# A minibinder for an RsiG-like protein

We started with an 88-residue helical minibinder, lying against a mostly helical surface of an RsiG-like domain-containing protein from Actinomycetes.

Target sequence: MIEVRPGGRRRIDRVLSPEYTNEIEHRELRLVRQLRNEAAQEETDLSYLRRMLHARIDIVRAEQRRRHEDGSASVVHELVRILSDNAVGPATGSGRYQTTEPSRAQSHRRHEEALVSDVDLSDVMSLSAEKLDEALRAYTCEEDSVSRRRREVQEVVDRLNAEIARRYREGAASVDELLAAEQDEQ

Starting design: MSLESLPPAMPYLYSEYQYLRENPDDEDAKENFESLKETYFSMFESLIEFLEGNSFNSSEISIIFILALRLKEIAAFIQSFEERQERQ

The predicted pose of the binder on its target:
């Protein structure tokens, strides 16, 4: 599902292009850092998508287990476990729930529907066993594809980080040059 | 709290998430991100407490599955955004 298109304009097509890191040791540090940041953002986006696909797989599997074990209480336990499996740190603010912020919910509702998979999970308990199997297969296939691409992008990021580190270690870039490049990124 | 109070808050939380995802370099992105985390954590805690304290019929379970998926999406985004900030 994530297919790389040679000569394509999408960020993943550029990042995975052989030309992306071509002659990297001869390019100015500012450009090398820009390429690294672009590739790192792609890796982060693929990691997000991978985590989201895992969540969908977990939810489908929880419903399949509920049907075999005949218990809505076990689904609640599974959902609590799935939700609690996050590594999100605590908020730094008041910690109170706030609902008074400006709402763009209606303008974004169509985008929410586009972000949900090709399979509608809005009523998982009503899906046939065949539909659940289809969803599980589709999500698993997509997760495999995303994981492969994420590993490829990780290799590009690692190569770019290694070049930046080489320049710093060997005195190819000064602290002032590194600070100037970071300001351009801000 | 009732299940009905969770769905009205979710569109607001999801809207904050989508805006920040689409505008990560906005001048207010750091402030908006902290607001998103506060709202997410509050909603997460409320949902967990609600799940552990109640029994549900099938239509309520369906709504809970959607809420769980939405919260997992937002959690994944929060993790990505924190990783981006750490690269400074």
């Amino acid at each position: 599902m994530i297919e790389v298109r040679p000569g394509g304009r999408r960020r993943i097509d550029r990042v995975l292009s052989p030309e992306y890191t071509n002659e990297i040791e001869h390019r100015e540090l500012r450009l090398v850092r820009q390429l690294r940041n672009e590739a790192a953002q792609e890796e982060t986006d693929l990691s997000y998508l991978r985590r989201m696909l895992h969540a969908r797989i977990d939810i489908v599997r929880a419903e399949q287990r509920r049907r075999h074990e005949d218990g809505s209480a076990s689904v609640v336990h599974e959902l609590v476990r799935i939700l609690s499996d996050n590594a999100v740190g605590p908020a730094t603010g008041s910690g109170r729930y706030q609902t008074t912020e400006p709402s763009r919910a209606q303008s974004h509702r169509r985008h929410e529907e586009a972000l949900v998979s090709d399979v509608d999970l809005s009523d998982v308990m009503s899906l046939s066993a065949e539909k659940l199997d289809e969803a599980l297969r589709a999500y698993t296939c997509e997760e495999d594809s995303v994981s492969r691409r994420r590993r490829e992008v990780q290799e590009v990021v690692d190569r770019l980080n290694a070049e930046i580190a080489r320049r710093y270690r060997e005195g190819a870039a000064s602290v002032d040059e590194l600070l100037a490049a970071e300001q351009d990124e801000q | 709290m009732s299940l009905e109070s969770l769905p009205p808050a979710m569109p607001y939380l999801y809207s904050e998430y989508q805006y920040l995802r689409e505008n990560p370099d906005d001048e207010d992105a750091k402030e908006n991100f902290e607001s998103l985390k506060e709202t997410y954590f509050s909603m997460f805690e409320s949902l967990i407490e609600f799940l552990e304290g109640n029994s549900f019929n099938s239509s309520e379970i369906s709504i809970i599955f959607i809420l769980a998926l939405r919260l997992k999406e937002i959690a994944a985004f929060i993790q990505s955004f924190e990783e981006r900030q750490e690269r400074q």

The binder's second helix laid F44, L47, I48 and L51 against a hydrophobic patch around the target's V80 and L83. Its third helix set F65 among the target's I59, V75 and L79, then ran on to pair E73 and E83 with the target's R56 and R51, respectively.

The structures and binding effects that follow are a model's presumably reasonable guesses, and none was measured. Each mutant was compared with its parent sequence, the best design up to that point.

1. We begin with E38D/L69F/I78V. E38 had no steady partner, L69 grazed the target's R56 and I59, and I78 rested on its V88. Predicted affinity was lower, and the starting design remained the parent sequence. The mutant could not be placed reliably on the target. A rigid ring at 69 may have fitted badly, but the other swaps could also have contributed.

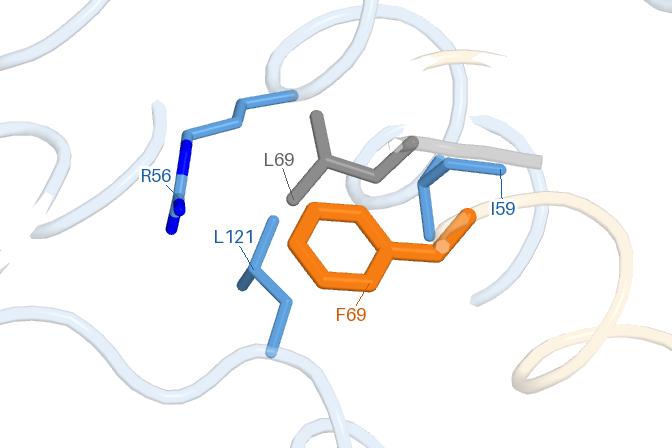
L69F beside the target's R56, I59 and L121, with the old side chain gray, the new one orange and target residues blue. Each close-up shows one of several predicted models, with close polar atoms joined by dashes; some don't hold up in repeat predictions, and the text doesn't count them.

2. K72Y replaced a third-helix lysine that lay against the target's A55 and I82 and hydrogen-bonded to its I82 backbone and N86. The modelled interaction was about as strong as before, so lysine stayed. Tyrosine kept a bond to N86 and made one to the target's R51 backbone, but the binder shifted and its L71 left the target's L83. Gains and losses perhaps cancelled.

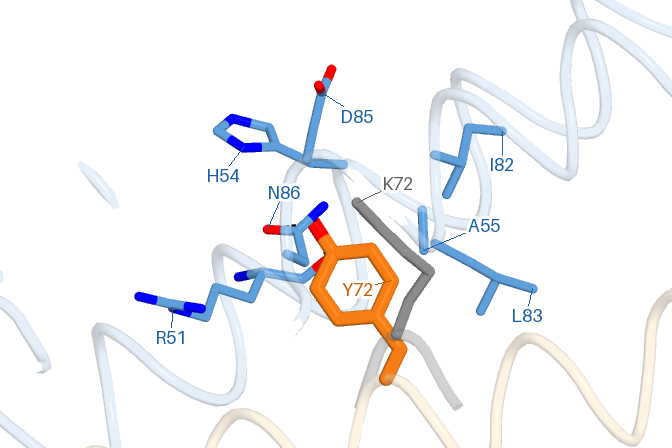
K72Y among the target's R51, A55, I82 and N86.

3. In the first helix, Y12R changed a tyrosine with no lasting target contact. The predicted effect was neutral, and the swap was set aside. Arginine found no partner either, and contacts gained elsewhere as the binder moved apparently added little.

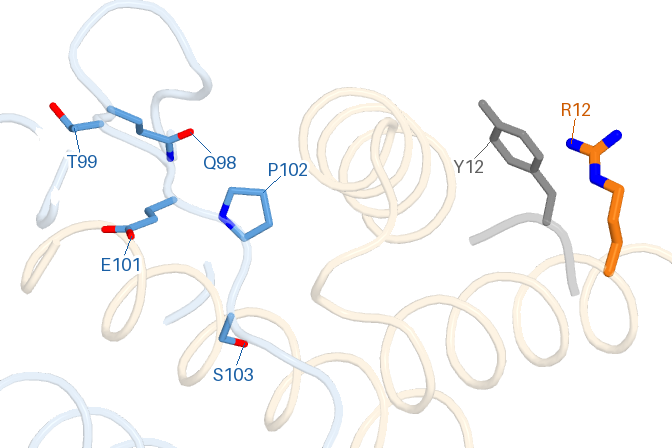
Y12R near the target's T99, E101 and S103.

4. I61L/R84L altered both ends of the third helix, where I61 leaned on the target's M125 and R84 brushed its Q41. This mutant was a better predicted binder and became the parent sequence. L61 reached the target's S72 and V75 as well as M125, while L84 only skimmed its Q41 and T44. The binder's F65 also gained the target's A62 and M125. Fuller packing around 61 is a plausible reason, though neither swap was tried alone.

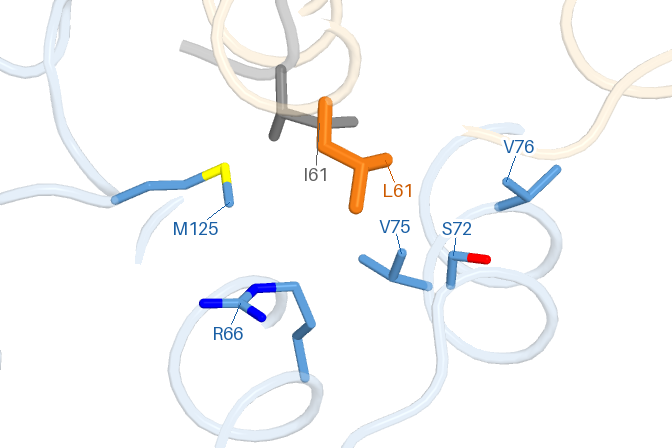
I61L with the target's S72, V75 and M125.

5. E34D shortened a second-helix glutamate that just reached the target's G93. Predicted affinity hardly moved, and the parent sequence stood. Aspartate made no steady contact, suggesting that so light a touch had mattered little.

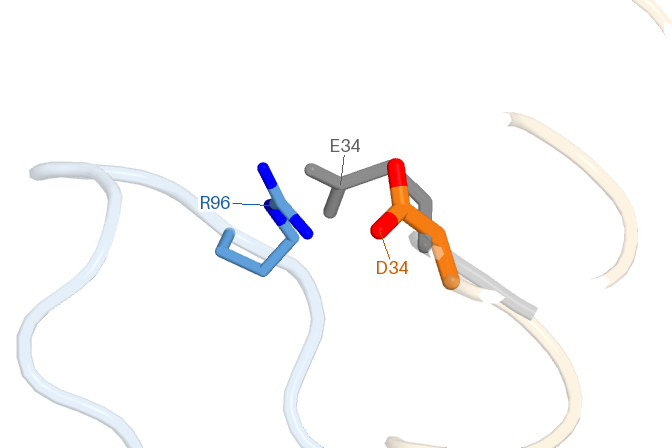
E34D near the target's R96, with the old binder laid onto the new pose.

6. Farther along that helix, F41I replaced a ring resting on the target's P90. The modelled interaction got stronger, and the swap was carried forward. Isoleucine touched both V88 and P90 of the target, so its branched shape may have suited this loop better than a flat ring.

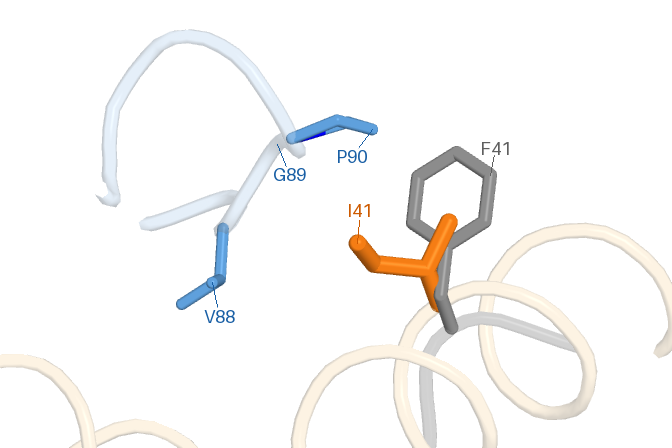
F41I beside the target's V88, G89 and P90.

7. I66T/L69G/I78V changed the third helix. I66 had touched the target's S122, I78 its V88, and L69 by now its A55, R56, I59 and L121. The mutant was expected to be a far weaker binder and was dropped. No dependable bound arrangement emerged. Each swap removed hydrophobic surface, and glycine tends to loosen helices, so several causes were possible.

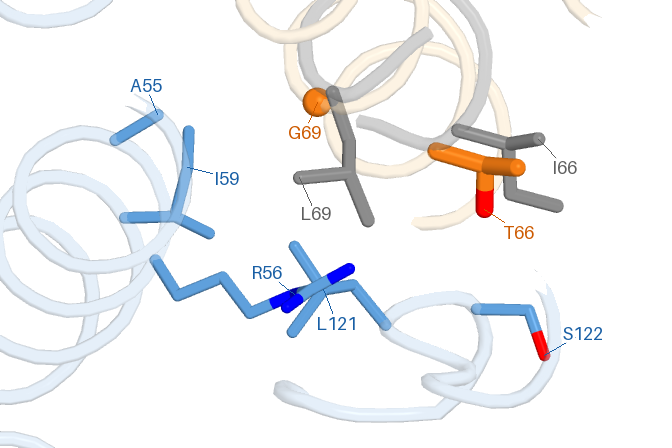
L69G and I66T with the target's A55, R56, I59, L121 and S122.

8. L47A trimmed a second-helix leucine that sat against the target's L83. The predicted effect was strongly negative, so leucine stayed. Alanine lost the contact, and as the binder shifted, its Y40 and F44 parted from the target's V88 and S84. Bulk at 47 probably helped to seat the whole helix.

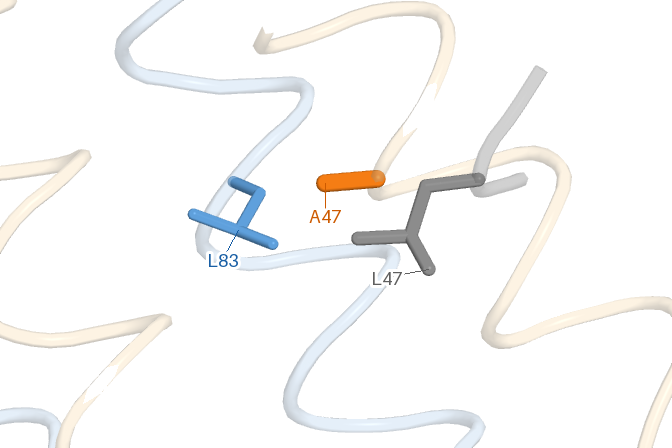
L47A opposite the target's L83.

9. L69Y came alone, replacing the leucine nestled among the target's A55, R56, I59 and L121. Predicted affinity was far lower, and the parent sequence was retained. With no trustworthy placement, there were no new contacts to read. A large, polar-tipped ring may not have fitted leucine's space, which would agree with the mutants carrying phenylalanine or glycine here if that space demands a close match.

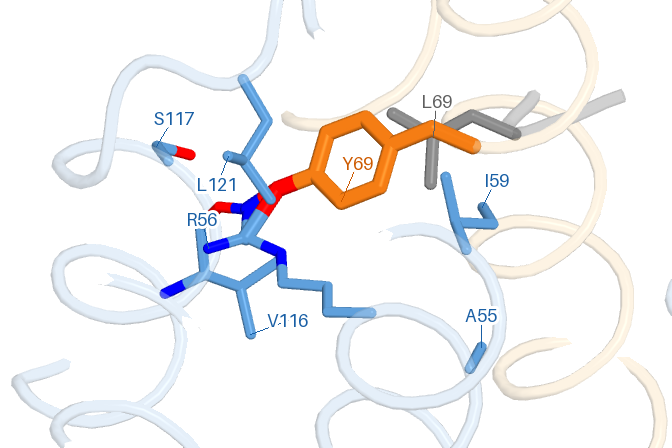
L69Y among the target's A55, R56, I59 and L121.

10. Next door, A68T enlarged an alanine that touched the target's L83. The result was expected to be a stronger binder and took over as the parent sequence. Threonine reached the target's I59 and L79 as well as L83, probably filling spare room between those hydrophobic side chains.

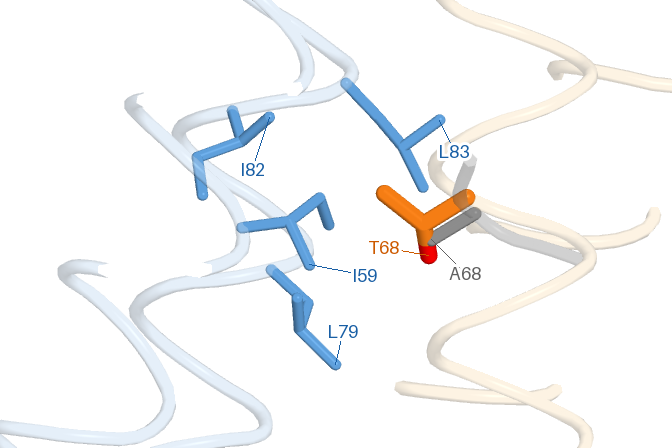
A68T with the target's I59, L79, I82 and L83.

11. N23D put a charge on a binder loop residue that had no stable target contact. Predicted affinity was essentially unchanged, and the swap was not kept. Aspartate was equally unengaged, presumably too distant to matter.

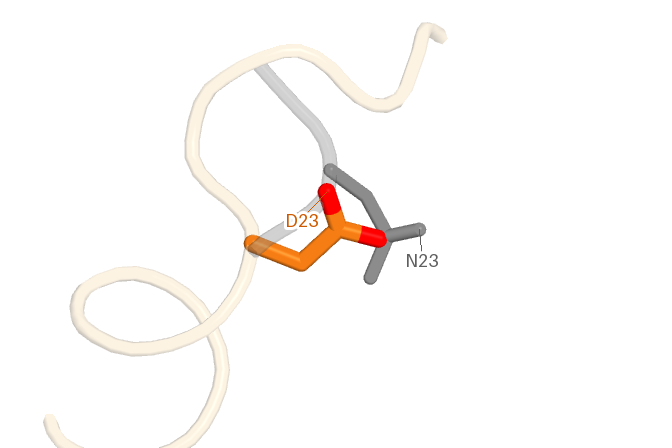
N23D, with the old binder laid onto the new pose and no target residue close enough to draw.

12. In R21K/E38Q/E83K, the outgoing R21 had hydrogen-bonded to the target's H111, E38 had touched its A91, and E83 had formed a salt bridge with its R51. This was a much poorer predicted binder and went no further. Its position on the target was uncertain. Lysine at 83 would face a like charge in R51, a reasonable suspect, although its effect was not isolated.

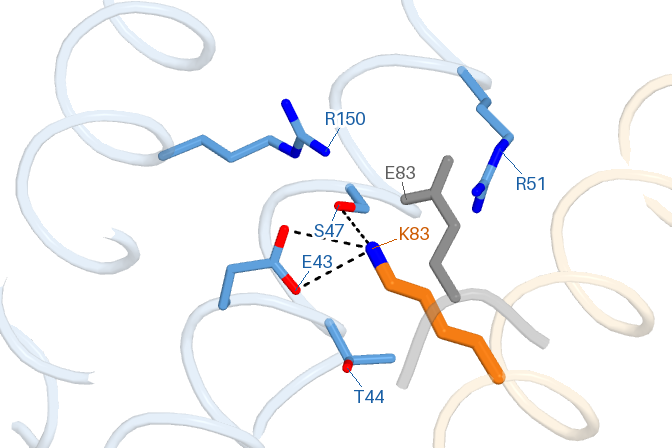
E83K near the target's E43, S47 and R51.

13. K72L returned to the lysine that lay against the target's A55, I82 and N86, with hydrogen bonds to the latter two. Predicted affinity was higher, and leucine entered the parent sequence. It gave up those bonds but kept the neighbors and added the target's I59 and L83. This largely nonpolar site seemingly preferred a hydrocarbon to a charge that is costly to bury.

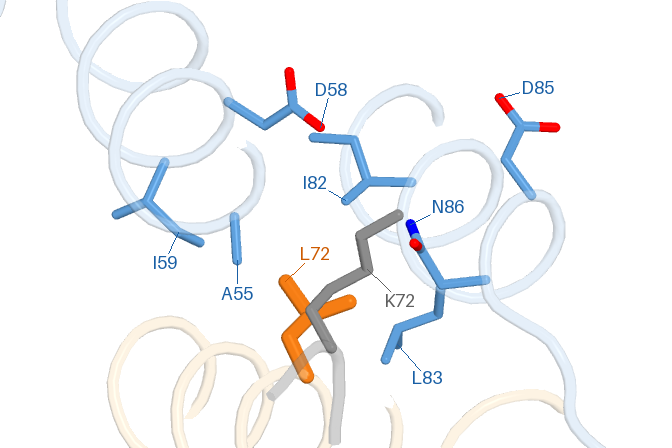
K72L among the target's A55, I59, I82, L83 and N86.

14. L72V then shortened that leucine, which spanned the target's A55, I59, I82, L83 and N86. The modelled interaction got much weaker, and leucine was kept. Of those partners, valine held only A55 and N86, so it was probably too short to reach the larger hydrophobic side chains.

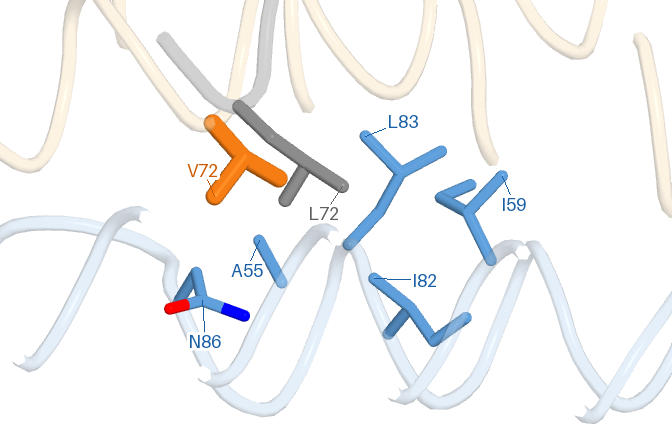
L72V among the target's A55, I59, I82, L83 and N86.

15. I64Y/T68Y/S80V also lay in the third helix. I64 had grazed the target's L79, T68 had rested on its I59 and L83, and S80 had touched its Y48 and hydrogen-bonded to that residue's backbone. The predicted effect was sharply negative, and all three were discarded. No reliable complex was found. Tyrosine may have overfilled the space at 68, but that remained a guess.

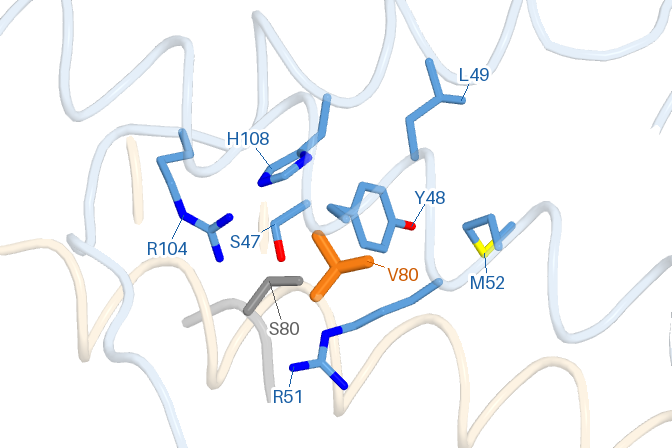
S80V near the target's S47, Y48 and R51, with the mutant laid onto the earlier design's pose.

16. L61K/E83H replaced the leucine against the target's S72, V75 and M125, and the glutamate bonded to its S47 and R51. The mutant was a far poorer predicted binder, leaving the parent sequence in place. Lysine only brushed V75 and M125, and histidine had no steady partner. Lost packing, the lost salt bridge or both could explain it.

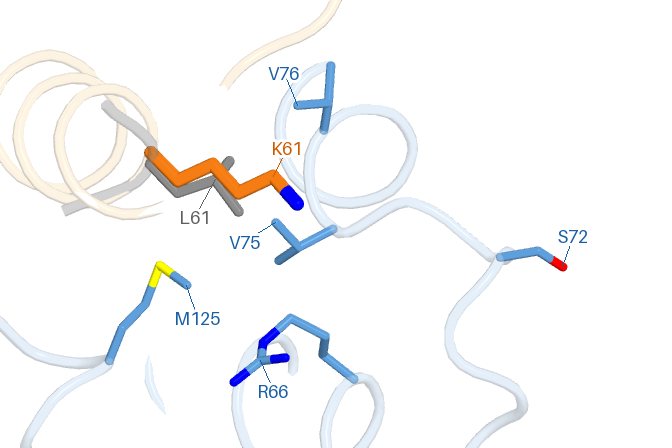
L61K with the target's S72, V75 and M125.

17. In L47F/F77Y/S80R, the outgoing L47 had touched the target's L83, while F77 and S80 had lain against its Y48, the serine also bonding to its backbone. The predicted effect was positive, and all three swaps were kept. F47 stayed on L83, Y77 only grazed Y48, and R80 lay along Y48 while forming a salt bridge with the target's D45. That new charge pair may have helped, but the credit could not be divided.

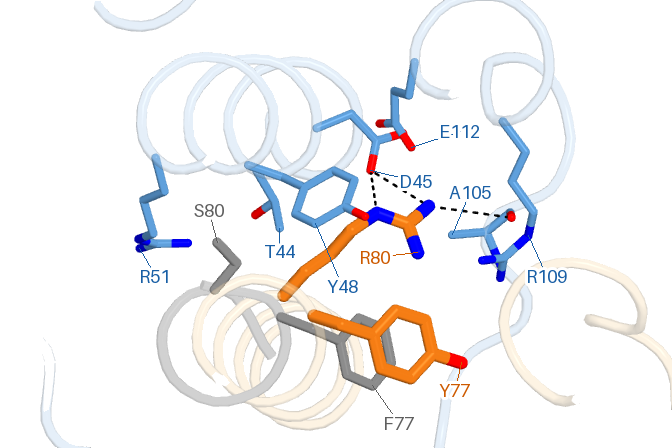
S80R and F77Y near the target's T44, D45, Y48 and R51.

That mutant was the best design overall. It carried F41I/L47F/I61L/A68T/K72L/F77Y/S80R/R84L, had a confidently modelled interface, and was expected to be a far stronger binder than the starting design.

Final sequence: MSLESLPPAMPYLYSEYQYLRENPDDEDAKENFESLKETYISMFESFIEFLEGNSFNSSELSIIFILTLRLLEIAAYIQRFEELQERQ

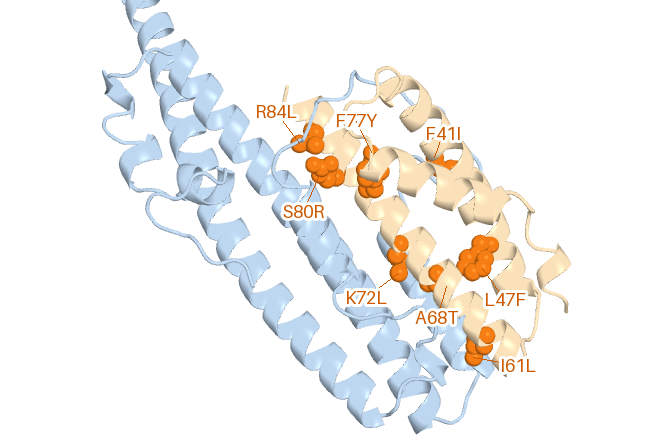
The final complex, with the target pale blue, the binder pale orange and side chains that differ from the start as orange spheres.

So what did this target want? Above all, the predictions favored well-fitted hydrophobic packing. The binder's F44, F47, I48 and L51 covered the patch around the target's V80 and L83, with leucine or phenylalanine serving at 47. On the third helix, they favored leucines at 61, 69 and 72 and a modest threonine at 68, around the widely engaged, never varied F65. Isoleucine was preferred at 41, although its contacts did not persist in the final model.

Beyond that core, the favored design matched charges, pairing the binder's E73 and E83 with the target's R56 and R51, and its R80 and R87 with the target's D45 and E43. Swaps at the binder's outlying positions 12, 23 and 34 made little difference. The predictions argued against shrinking the leucine at 47 or 72 and against tyrosine at 69. Less certainly, since these swaps came in combinations, they also disfavored glycine or phenylalanine at 69, a large ring at 68, a charge at 61 and loss of the acid at 83.